# Reading an antibody interface with FliT

An aspartate in a short loop of the flagellar protein FliT, from Thalassomonas, sits among tyrosine, tryptophan and arginine side chains of a designed antibody Fv. Around it, the site spreads across neighboring helices to FliT's N-terminus.

Target sequence: MDKNKLVLSMRKNITLLTKAMVVAANDFQINRVAELDQKVTQLLSQLIDKPELRNALKTELDALYQSHQRLLQDCRLGRDAIRESLKYLQKNKEGLLAYQEMDEQ

Starting design: VH: QVQLVESGGGSVQPGRSLRLSCEASGFAFEFSALHWVRQPPGKGLEWVSSIILLDDYTAYADSVKGRFTISRDNARNSLYLQMNSLRLEDTAFYYCAKEGVISGGLVGGLAYWGQGTLVTVSS VL: QSVLTQPPSASGTPGQRVTISCSGSSSNIGEYYVYWYQQLPGTAPKLLIYRNNNRPSGVPDRFSGSRSGTSASLAISGLRSEDEADYYCAARDGSIETGWVFGTGTKVTVL

Predicted structure:
Amino acid sequence: MDKNKLVLSMRKNITLLTKAMVVAANDFQINRVAELDQKVTQLLSQLIDKPELRNALKTELDALYQSHQRLLQDCRLGRDAIRESLKYLQKNKEGLLAYQEMDEQ
Amino acid sequence: QVQLVESGGGSVQPGRSLRLSCEASGFAFEFSALHWVRQPPGKGLEWVSSIILLDDYTAYADSVKGRFTISRDNARNSLYLQMNSLRLEDTAFYYCAKEGVISGGLVGGLAYWGQGTLVTVSS
Amino acid sequence: QSVLTQPPSASGTPGQRVTISCSGSSSNIGEYYVYWYQQLPGTAPKLLIYRNNNRPSGVPDRFSGSRSGTSASLAISGLRSEDEADYYCAARDGSIETGWVFGTGTKVTVL
């Protein structure tokens, strides 16, 4: 399998989700927050064991994080799963880097 | 609540085909990665195939490349494994599995498994 | 395809500590998280330990995992009769995209 195809696939998926969250925030689509939260969580679960993707997709993941935080700020929904997933991604950006960095140190 | 239910197993002769199904619920199906893992009776686990559902990115174990095809139907929340040119060594329980999120935390790995469906290849 | 090596069996009496080794390589355990699965007789595997040493809710703290170098270990302290099962380690391997490499499996017997 071509690792470049995997990176392109995940970049596309992250970018589509980021765009959907920006639209939902801009248009005050409060009823879509739970749906988007579930999709973010599912996408992030695929990256836990793929540190090479996190490194290659850092820019896209940062954009995903920022758009998701904006959506949460604009919409009052207490989603423990999403909040914990974002905390994990923030820590695991560094944890995924630390996985790679254990080899670099 | 995540559920994965396999079906389509049975007995077939070598060289024949079977299609396995995995019906899924309780998660955002299109934004998932799903996996087939097999286990010959009395033996260990072997990864077979994976798919990233949003764009059909697929991967296969060398032992099944060219013979097995992983696919999906988003409208039915269903994952499939088309198994062609079956061999004696393909006899196994076939499990559908999903990478995990538990109680608001990201787990990874294969946190959710179906019950399995038995494929027997014999003369 | 790579496989992680485990002892085929381990045994102990109730209350004892049992350890199960899992030996891999720099392309799998050396780079990736280790997972452990418990498989009770006649059932599907169940996640027991994730990301080297974490327990899902509902898994007793007498199960513990560790990873060092290219090897991992599962320990069961305070062995109980319900721990009689097959145990598998697993990790990704950098040579296979999206795939998993499993250990050979260890049957734990409670005497």
């Amino acid at each position: 399998m071509d690792k470049n195809k995997l990176v392109l696939s995940m970049r596309k998926n992250i970018t589509l989700l980021t765009k959907a969250m920006v639209v939902a925030a801009n248009d005050f689509q409060i009823n879509r927050v739970a749906e988007l939260d579930q999709k973010v969580t599912q996408l992030l679960s695929q990256l836990i064991d793929k540190p090479e993707l996190r490194n290659a997709l850092k820019t896209e993941l940062d954009a995903l994080y920022q758009s998701h935080q904006r959506l949460l700020q604009d919409c009052r929904l207490g989603r423990d799963a999403i909040r914990e997933s974002l905390k994990y991604l923030q820590k695991n950006k560094e944890g995924l880097l630390a996985y790679q960095e254990m080899d670099e140190q | 609540q995540v559920q994965l239910v396999e079906s389509g197993g049975g007995s077939v002769q070598p060289g024949r085909s079977l299609r396995l199904s995995c019906e899924a619920s309780g998660f955002a199906f299109e934004f998932s990665a799903l996996h087939w893992v097999r286990q010959p009776p009395g033996k260990g686990l072997e990864w077979v195939s994976s798919i990233i559902l949003l764009d059909d990115y697929t991967a296969y174990a060398d032992s099944v490349k060219g013979r097995f095809t992983i696919s999906r139907d988003n409208a039915r929340n269903s994952l499939y494994l088309q198994m062609n040119s079956l061999r004696l060594e393909d006899t196994a329980f076939y499990y559908c599995a999903k990478e995990g999120v538990i109680s608001g935390g990201l787990v990874g790995g294969l946190a959710y498994w179906g019950q399995g469906t038995l494929v027997t290849v014999s003369s | 395809q790579s496989v992680l090596t485990q002892p085929p069996s381990a045994s102990g009496t109730p209350g004892q500590r049992v350890t199960i080794s899992c030996s891999g390589s720099s392309s799998n355990i050396g780079e990736y998280y280790v997972y452990w699965y418990q498989q009770l007789p006649g059932t599907a595997p169940k996640l027991l330990i994730y990301r080297n040493n974490n327990r899902p809710s509902g898994v007793p703290d007498r199960f513990s995992g560790s990873r060092s170098g290219t090897s991992a270990s599962l320990a069961i302290s305070g062995l109980r009769s319900e721990d009689e099962a097959d145990y598998y380690c697993a990790a990704r391997d950098g040579s296979i995209e999206t795939g998993w490499v499993f250990g050979t499996g260890t049957k734990v017997t409670v005497l």

Every structure here is predicted, and every binding outcome is inferred from those predictions, not measured. HC and LC mark the antibody's heavy and light chains, each numbered sequentially. Each step makes one substitution in the best design so far and is compared with it.

## HC CDR2 and the CDR1 loops

Q: HC L53, in CDR2, has no consistent contact with the target. What does HC L53G do?

A: Predicted binding is about the same, so leucine stays. The glycine only grazes target S9, N13 and Q46. Contacts appear elsewhere, including a salt bridge from HC D55 to target K12, but bring no clear benefit.

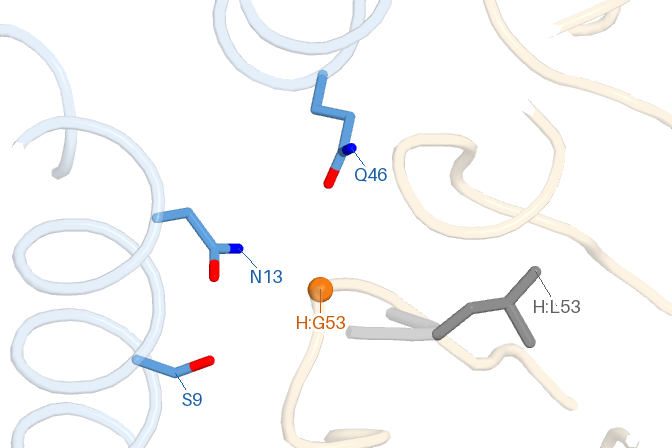
HC L53G near target S9, N13 and Q46, with the old side chain gray, the new residue orange and target residues blue. Here and below, any dashes link polar atoms that lie close in one sampled model; a bond that most other predictions lack is treated as absent in the text.

Q: HC Y57, also in CDR2, hydrogen-bonds to the backbone of target D2 and rests against target K5 and L6. How does HC Y57R fare?

A: The calculation strongly disfavors it and finds no reliable placement for the antibody. Arginine probably fits poorly because it removes the aromatic ring and brings a positive charge beside target K5.

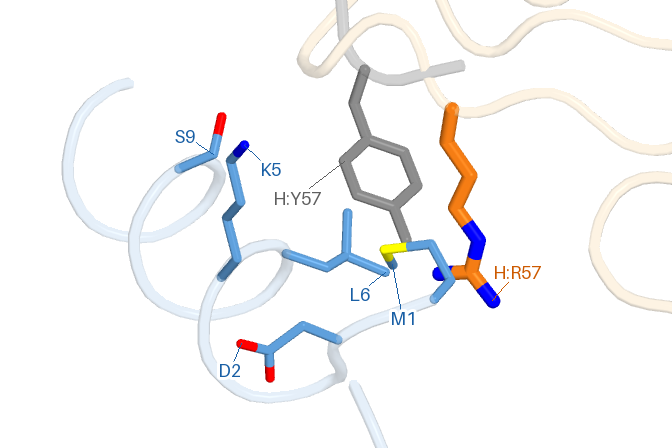
HC Y57R with target M1, D2, K5, L6 and S9.

Q: HC G26, in CDR1, just brushes target Q38. What follows from HC G26S?

A: Predicted binding is essentially unchanged, and glycine is retained. Serine makes no lasting target contact, though some contacts shift elsewhere. This position seems peripheral.

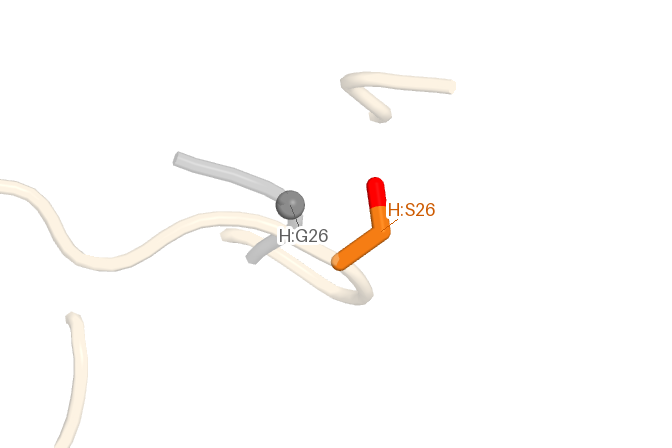
HC G26S, with no target residue close enough to draw.

Q: LC Y35, in CDR1, lies against the loop aspartate, target D49, and hydrogen-bonds to it. What happens with LC Y35R?

A: Predicted binding is much weaker, and the arrangement of the complex becomes uncertain. Arginine could in principle pair with aspartate, but this spot may depend more on tyrosine's shape and the position of its hydroxyl than on opposite charge.

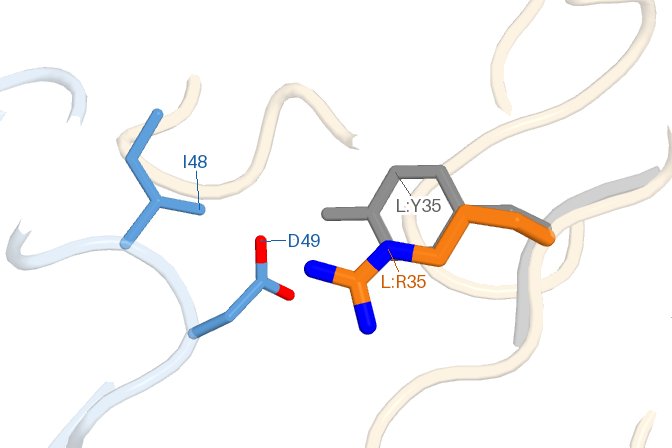
LC Y35R with target I48 and D49.

Q: Back in CDR2, HC T58 makes no regular target contact. What about HC T58I?

A: It is predicted to impair binding, and no dependable complex emerges. The contacts do not explain this result.

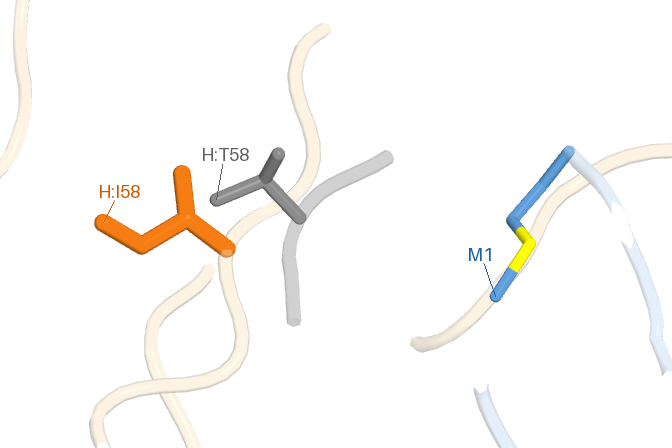
HC T58I with target M1.

Q: HC L54, in the same loop, leans on target N13. How does HC L54P compare?

A: Predicted binding is much stronger, and this becomes the best design so far. Proline still meets target N13, while HC D55 gains a hydrogen bond to that residue. HC F31 reaches target L43 and HC V101 reaches target Q42, although HC L106 leaves target L44 and LC E97 loses its packing against target D2. Proline restricts the backbone, so it may hold the loop in a shape that seats the antibody better.

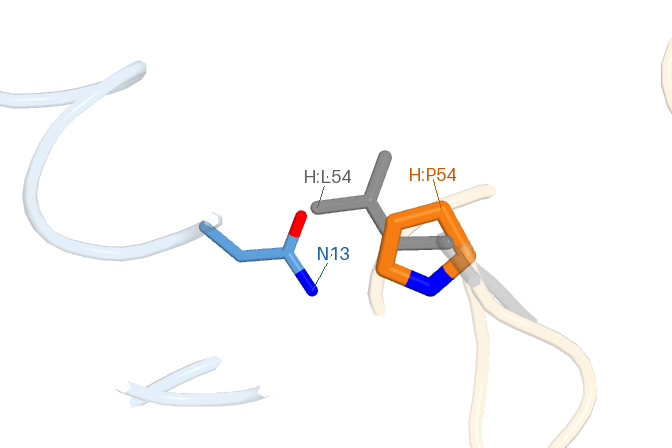
HC L54P with target N13.

Q: With proline beside it, HC L53 lightly touches target Q46. What does HC L53G do in this setting?

A: It is predicted to improve binding and is carried forward with HC P54. The glycine backbone hydrogen-bonds to target Q46. HC Y57 shifts its packing from target K5 to D2, and LC T98 meets target K50. Removing the side chain probably lets the backbone approach the helix. The same substitution was neutral earlier, so its benefit appears to depend on the proline.

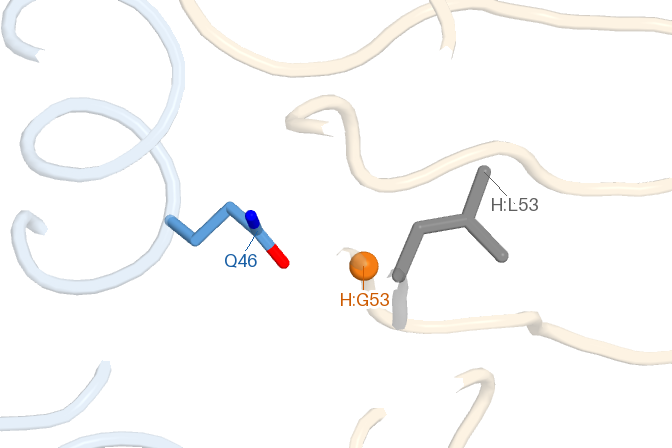
HC L53G with target Q46.

Q: HC D55 now hydrogen-bonds to target S9 and N13 and forms a salt bridge with target K12. What comes of HC D55N?

A: It is strongly disfavored by the calculation. Asparagine bonds to target S9 and N13 through its backbone and still touches target K12, but the salt bridge is gone. HC S32 also loses its hydrogen bond to target Q42. Since aspartate and asparagine are similar in size, the lost charge is the likely cause.

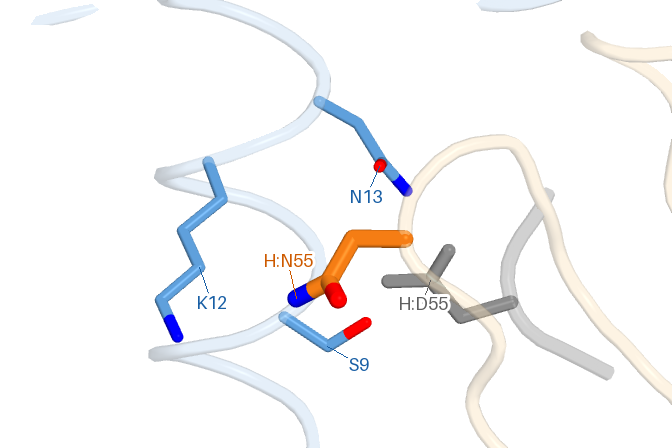
HC D55N with target S9, K12 and N13.

Q: HC P54 sits against target N13. What is the effect of HC P54N?

A: Predicted binding is far weaker. Asparagine hardly reaches target N13, and HC D55 loses its hydrogen bond there. That bond was also absent in the starting design, supporting the idea that proline helps position its neighbor.

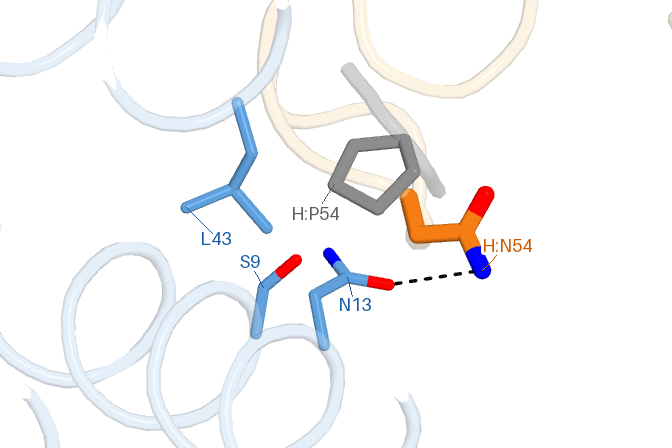
HC P54N with target S9, N13 and L43.

Q: HC F31, in CDR1, nestles among target L17, K39, Q42 and L43, while its backbone hydrogen-bonds to target Q46. How does HC F31V fare?

A: It is predicted to impair binding severely, leaving no trustworthy model of the complex. Valine is hydrophobic too, but probably too short to fill the space the ring occupies between the helices.

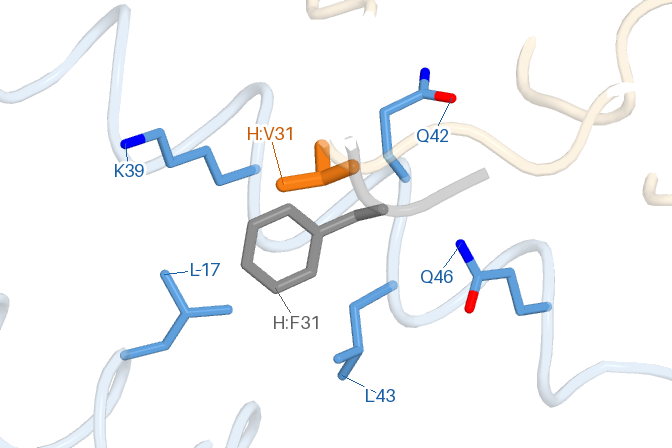
HC F31V with target L17, K39, Q42, L43 and Q46.

## The CDR3 loops and the target's N-terminus

Q: HC G100, in CDR3, skims target S45 and I48. What happens with HC G100Y?

A: The calculation heavily disfavors it and cannot place the antibody with confidence. There may be no room for a ring, or the loop may need a backbone conformation that glycine adopts more easily.

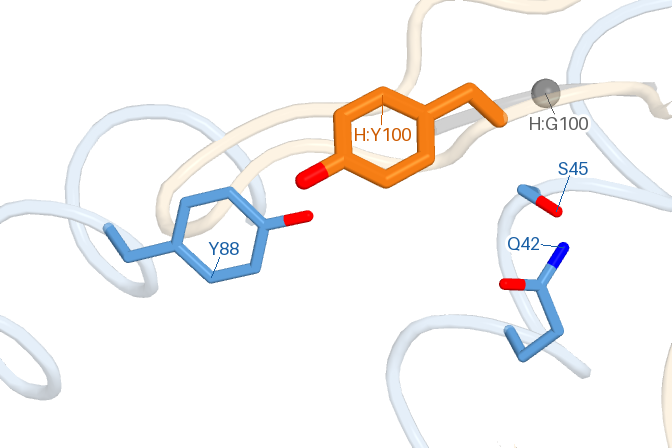
HC G100Y with target Q42, S45 and Y88.

Q: HC Y57 now lies against target D2 and L6, still bonded to the backbone of D2. What does HC Y57G do?

A: Predicted binding is much weaker. Glycine retains only a faint contact with target M1. Since both arginine and glycine fare poorly here, the tyrosine's ring and hydrogen bond probably help secure the target's N-terminus.

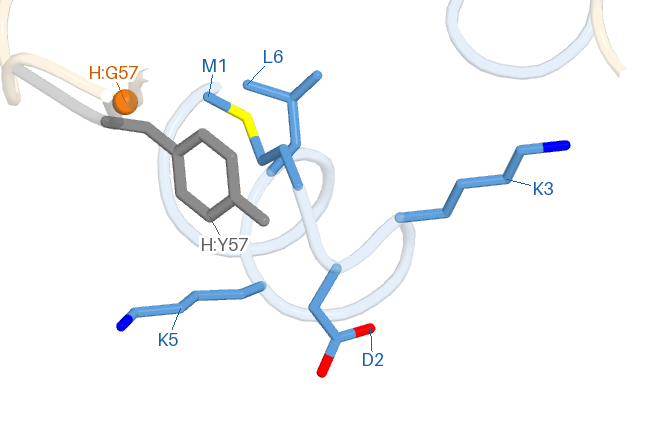
HC Y57G with target M1, D2, K3, K5 and L6.

Q: HC V107, in CDR3, makes glancing contact with target I48. How does HC V107L compare?

A: Predicted binding is far weaker, with no well-defined bound arrangement. So slight a contact does not explain the loss, though leucine's extra length and different branching might disturb the loop.

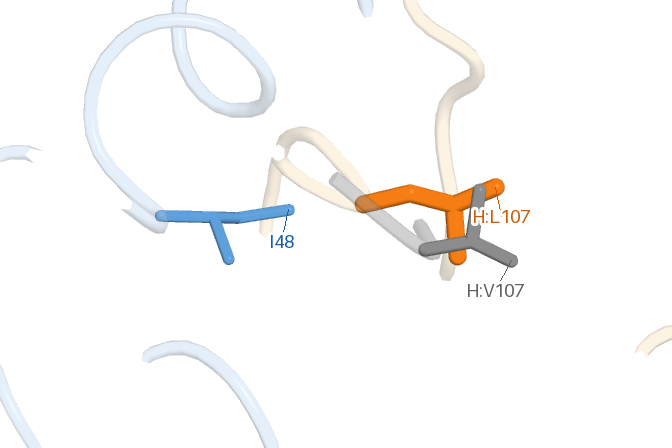
HC V107L with target I48.

Q: LC E97, in CDR3, only brushes target M1, D2 and K3. What follows from LC E97P?

A: It is disfavored by the calculation. Proline has no persistent target contact, LC R92 loses its salt bridge with target E52, and LC T98 parts from target K50. Constraining this backbone may pull nearby residues out of position.

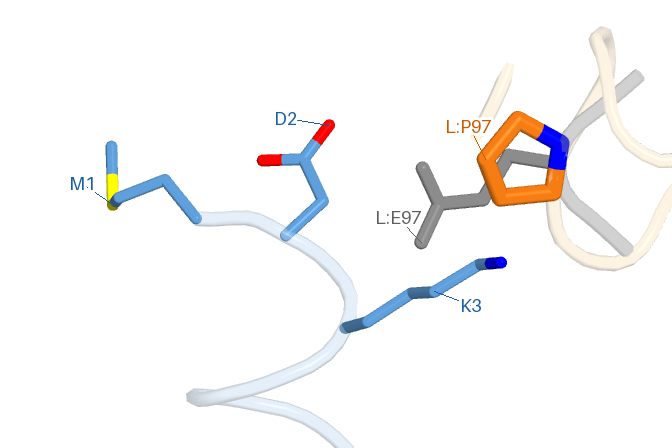
LC E97P with target M1, D2 and K3.

## Nonpolar contacts along the helices

Q: LC Y32, in CDR1, rests on target P51. What comes of LC Y32A?

A: It is predicted to impair binding greatly, and the antibody's position becomes unclear. Aromatic rings often pack well against proline, and alanine's methyl group probably cannot replace that surface.

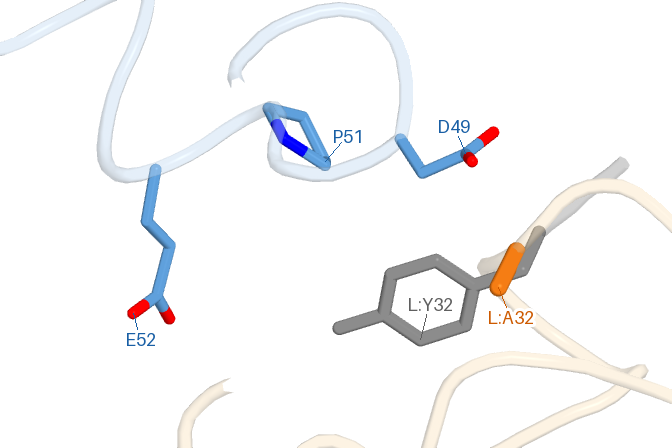
LC Y32A with target D49, P51 and E52.

Q: HC L106, in CDR3, lies along target T41, S45 and I48. What is the effect of HC L106G?

A: Predicted binding is much weaker. Glycine scarcely reaches target I48, and HC F31, S32 and E99 lose contacts with target Q42. Leucine spans successive turns of the helix and probably steadies the surrounding interface as well.

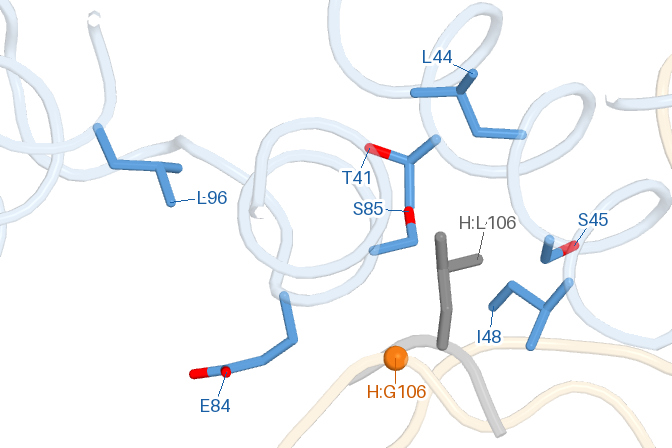
HC L106G with nearby target residues, including T41, L44, S45 and I48.

Q: HC F31 still has its ring among target L17, K39, Q42 and L43, and its backbone bonded to target Q46. What does HC F31P do?

A: The calculation strongly disfavors it and yields no convincing complex. Like valine, proline lacks the aromatic ring's reach, which is the likely shared problem. It may also distort the backbone.

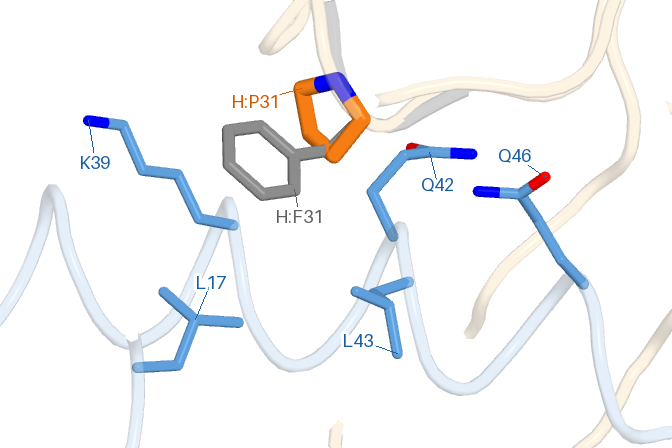
HC F31P with target L17, K39, Q42, L43 and Q46.

## The whole interface

The best design overall carries HC L53G and HC L54P. Its predicted binding is much stronger than that of the starting design, although confidence in the modelled interface is only moderate.

Final design: VH: QVQLVESGGGSVQPGRSLRLSCEASGFAFEFSALHWVRQPPGKGLEWVSSIIGPDDYTAYADSVKGRFTISRDNARNSLYLQMNSLRLEDTAFYYCAKEGVISGGLVGGLAYWGQGTLVTVSS VL: QSVLTQPPSASGTPGQRVTISCSGSSSNIGEYYVYWYQQLPGTAPKLLIYRNNNRPSGVPDRFSGSRSGTSASLAISGLRSEDEADYYCAARDGSIETGWVFGTGTKVTVL

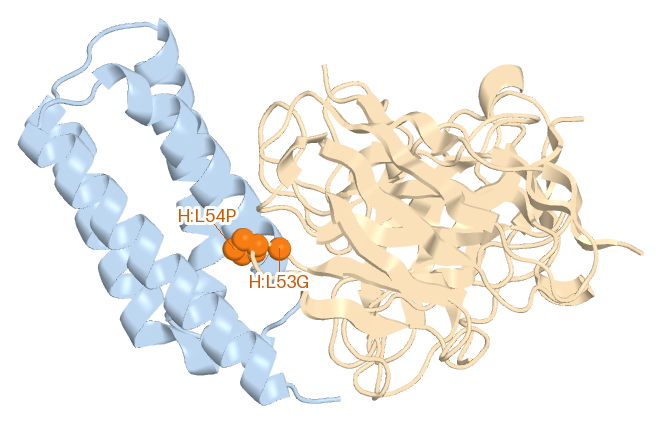
The final complex, with the target pale blue, the antibody pale orange, and HC L53G and L54P marked by orange spheres.

The predictions favor an HC CDR2 with glycine at 53 to approach target Q46, proline at 54 beside target N13, and a negatively charged aspartate at 55 facing target S9, K12 and N13. The glycine helps only once the proline is present.

They also favor aromatic side chains: HC F31 between the helices, HC Y57 at the target's N-terminus, LC Y32 on target P51 and LC Y35 at target D49. HC L106 supplies a large aliphatic contact along target T41, S45 and I48. Polar links from HC S32, K98 and E99 and LC R92 also feature in the model, but those positions were not varied.

The calculations argue against shrinking the aromatic and aliphatic anchors, neutralizing HC D55, or placing arginine at HC 57 or LC 35. Even where direct contact is sparse, they disfavor the larger residues tried at HC T58, G100 and V107, and proline at LC E97.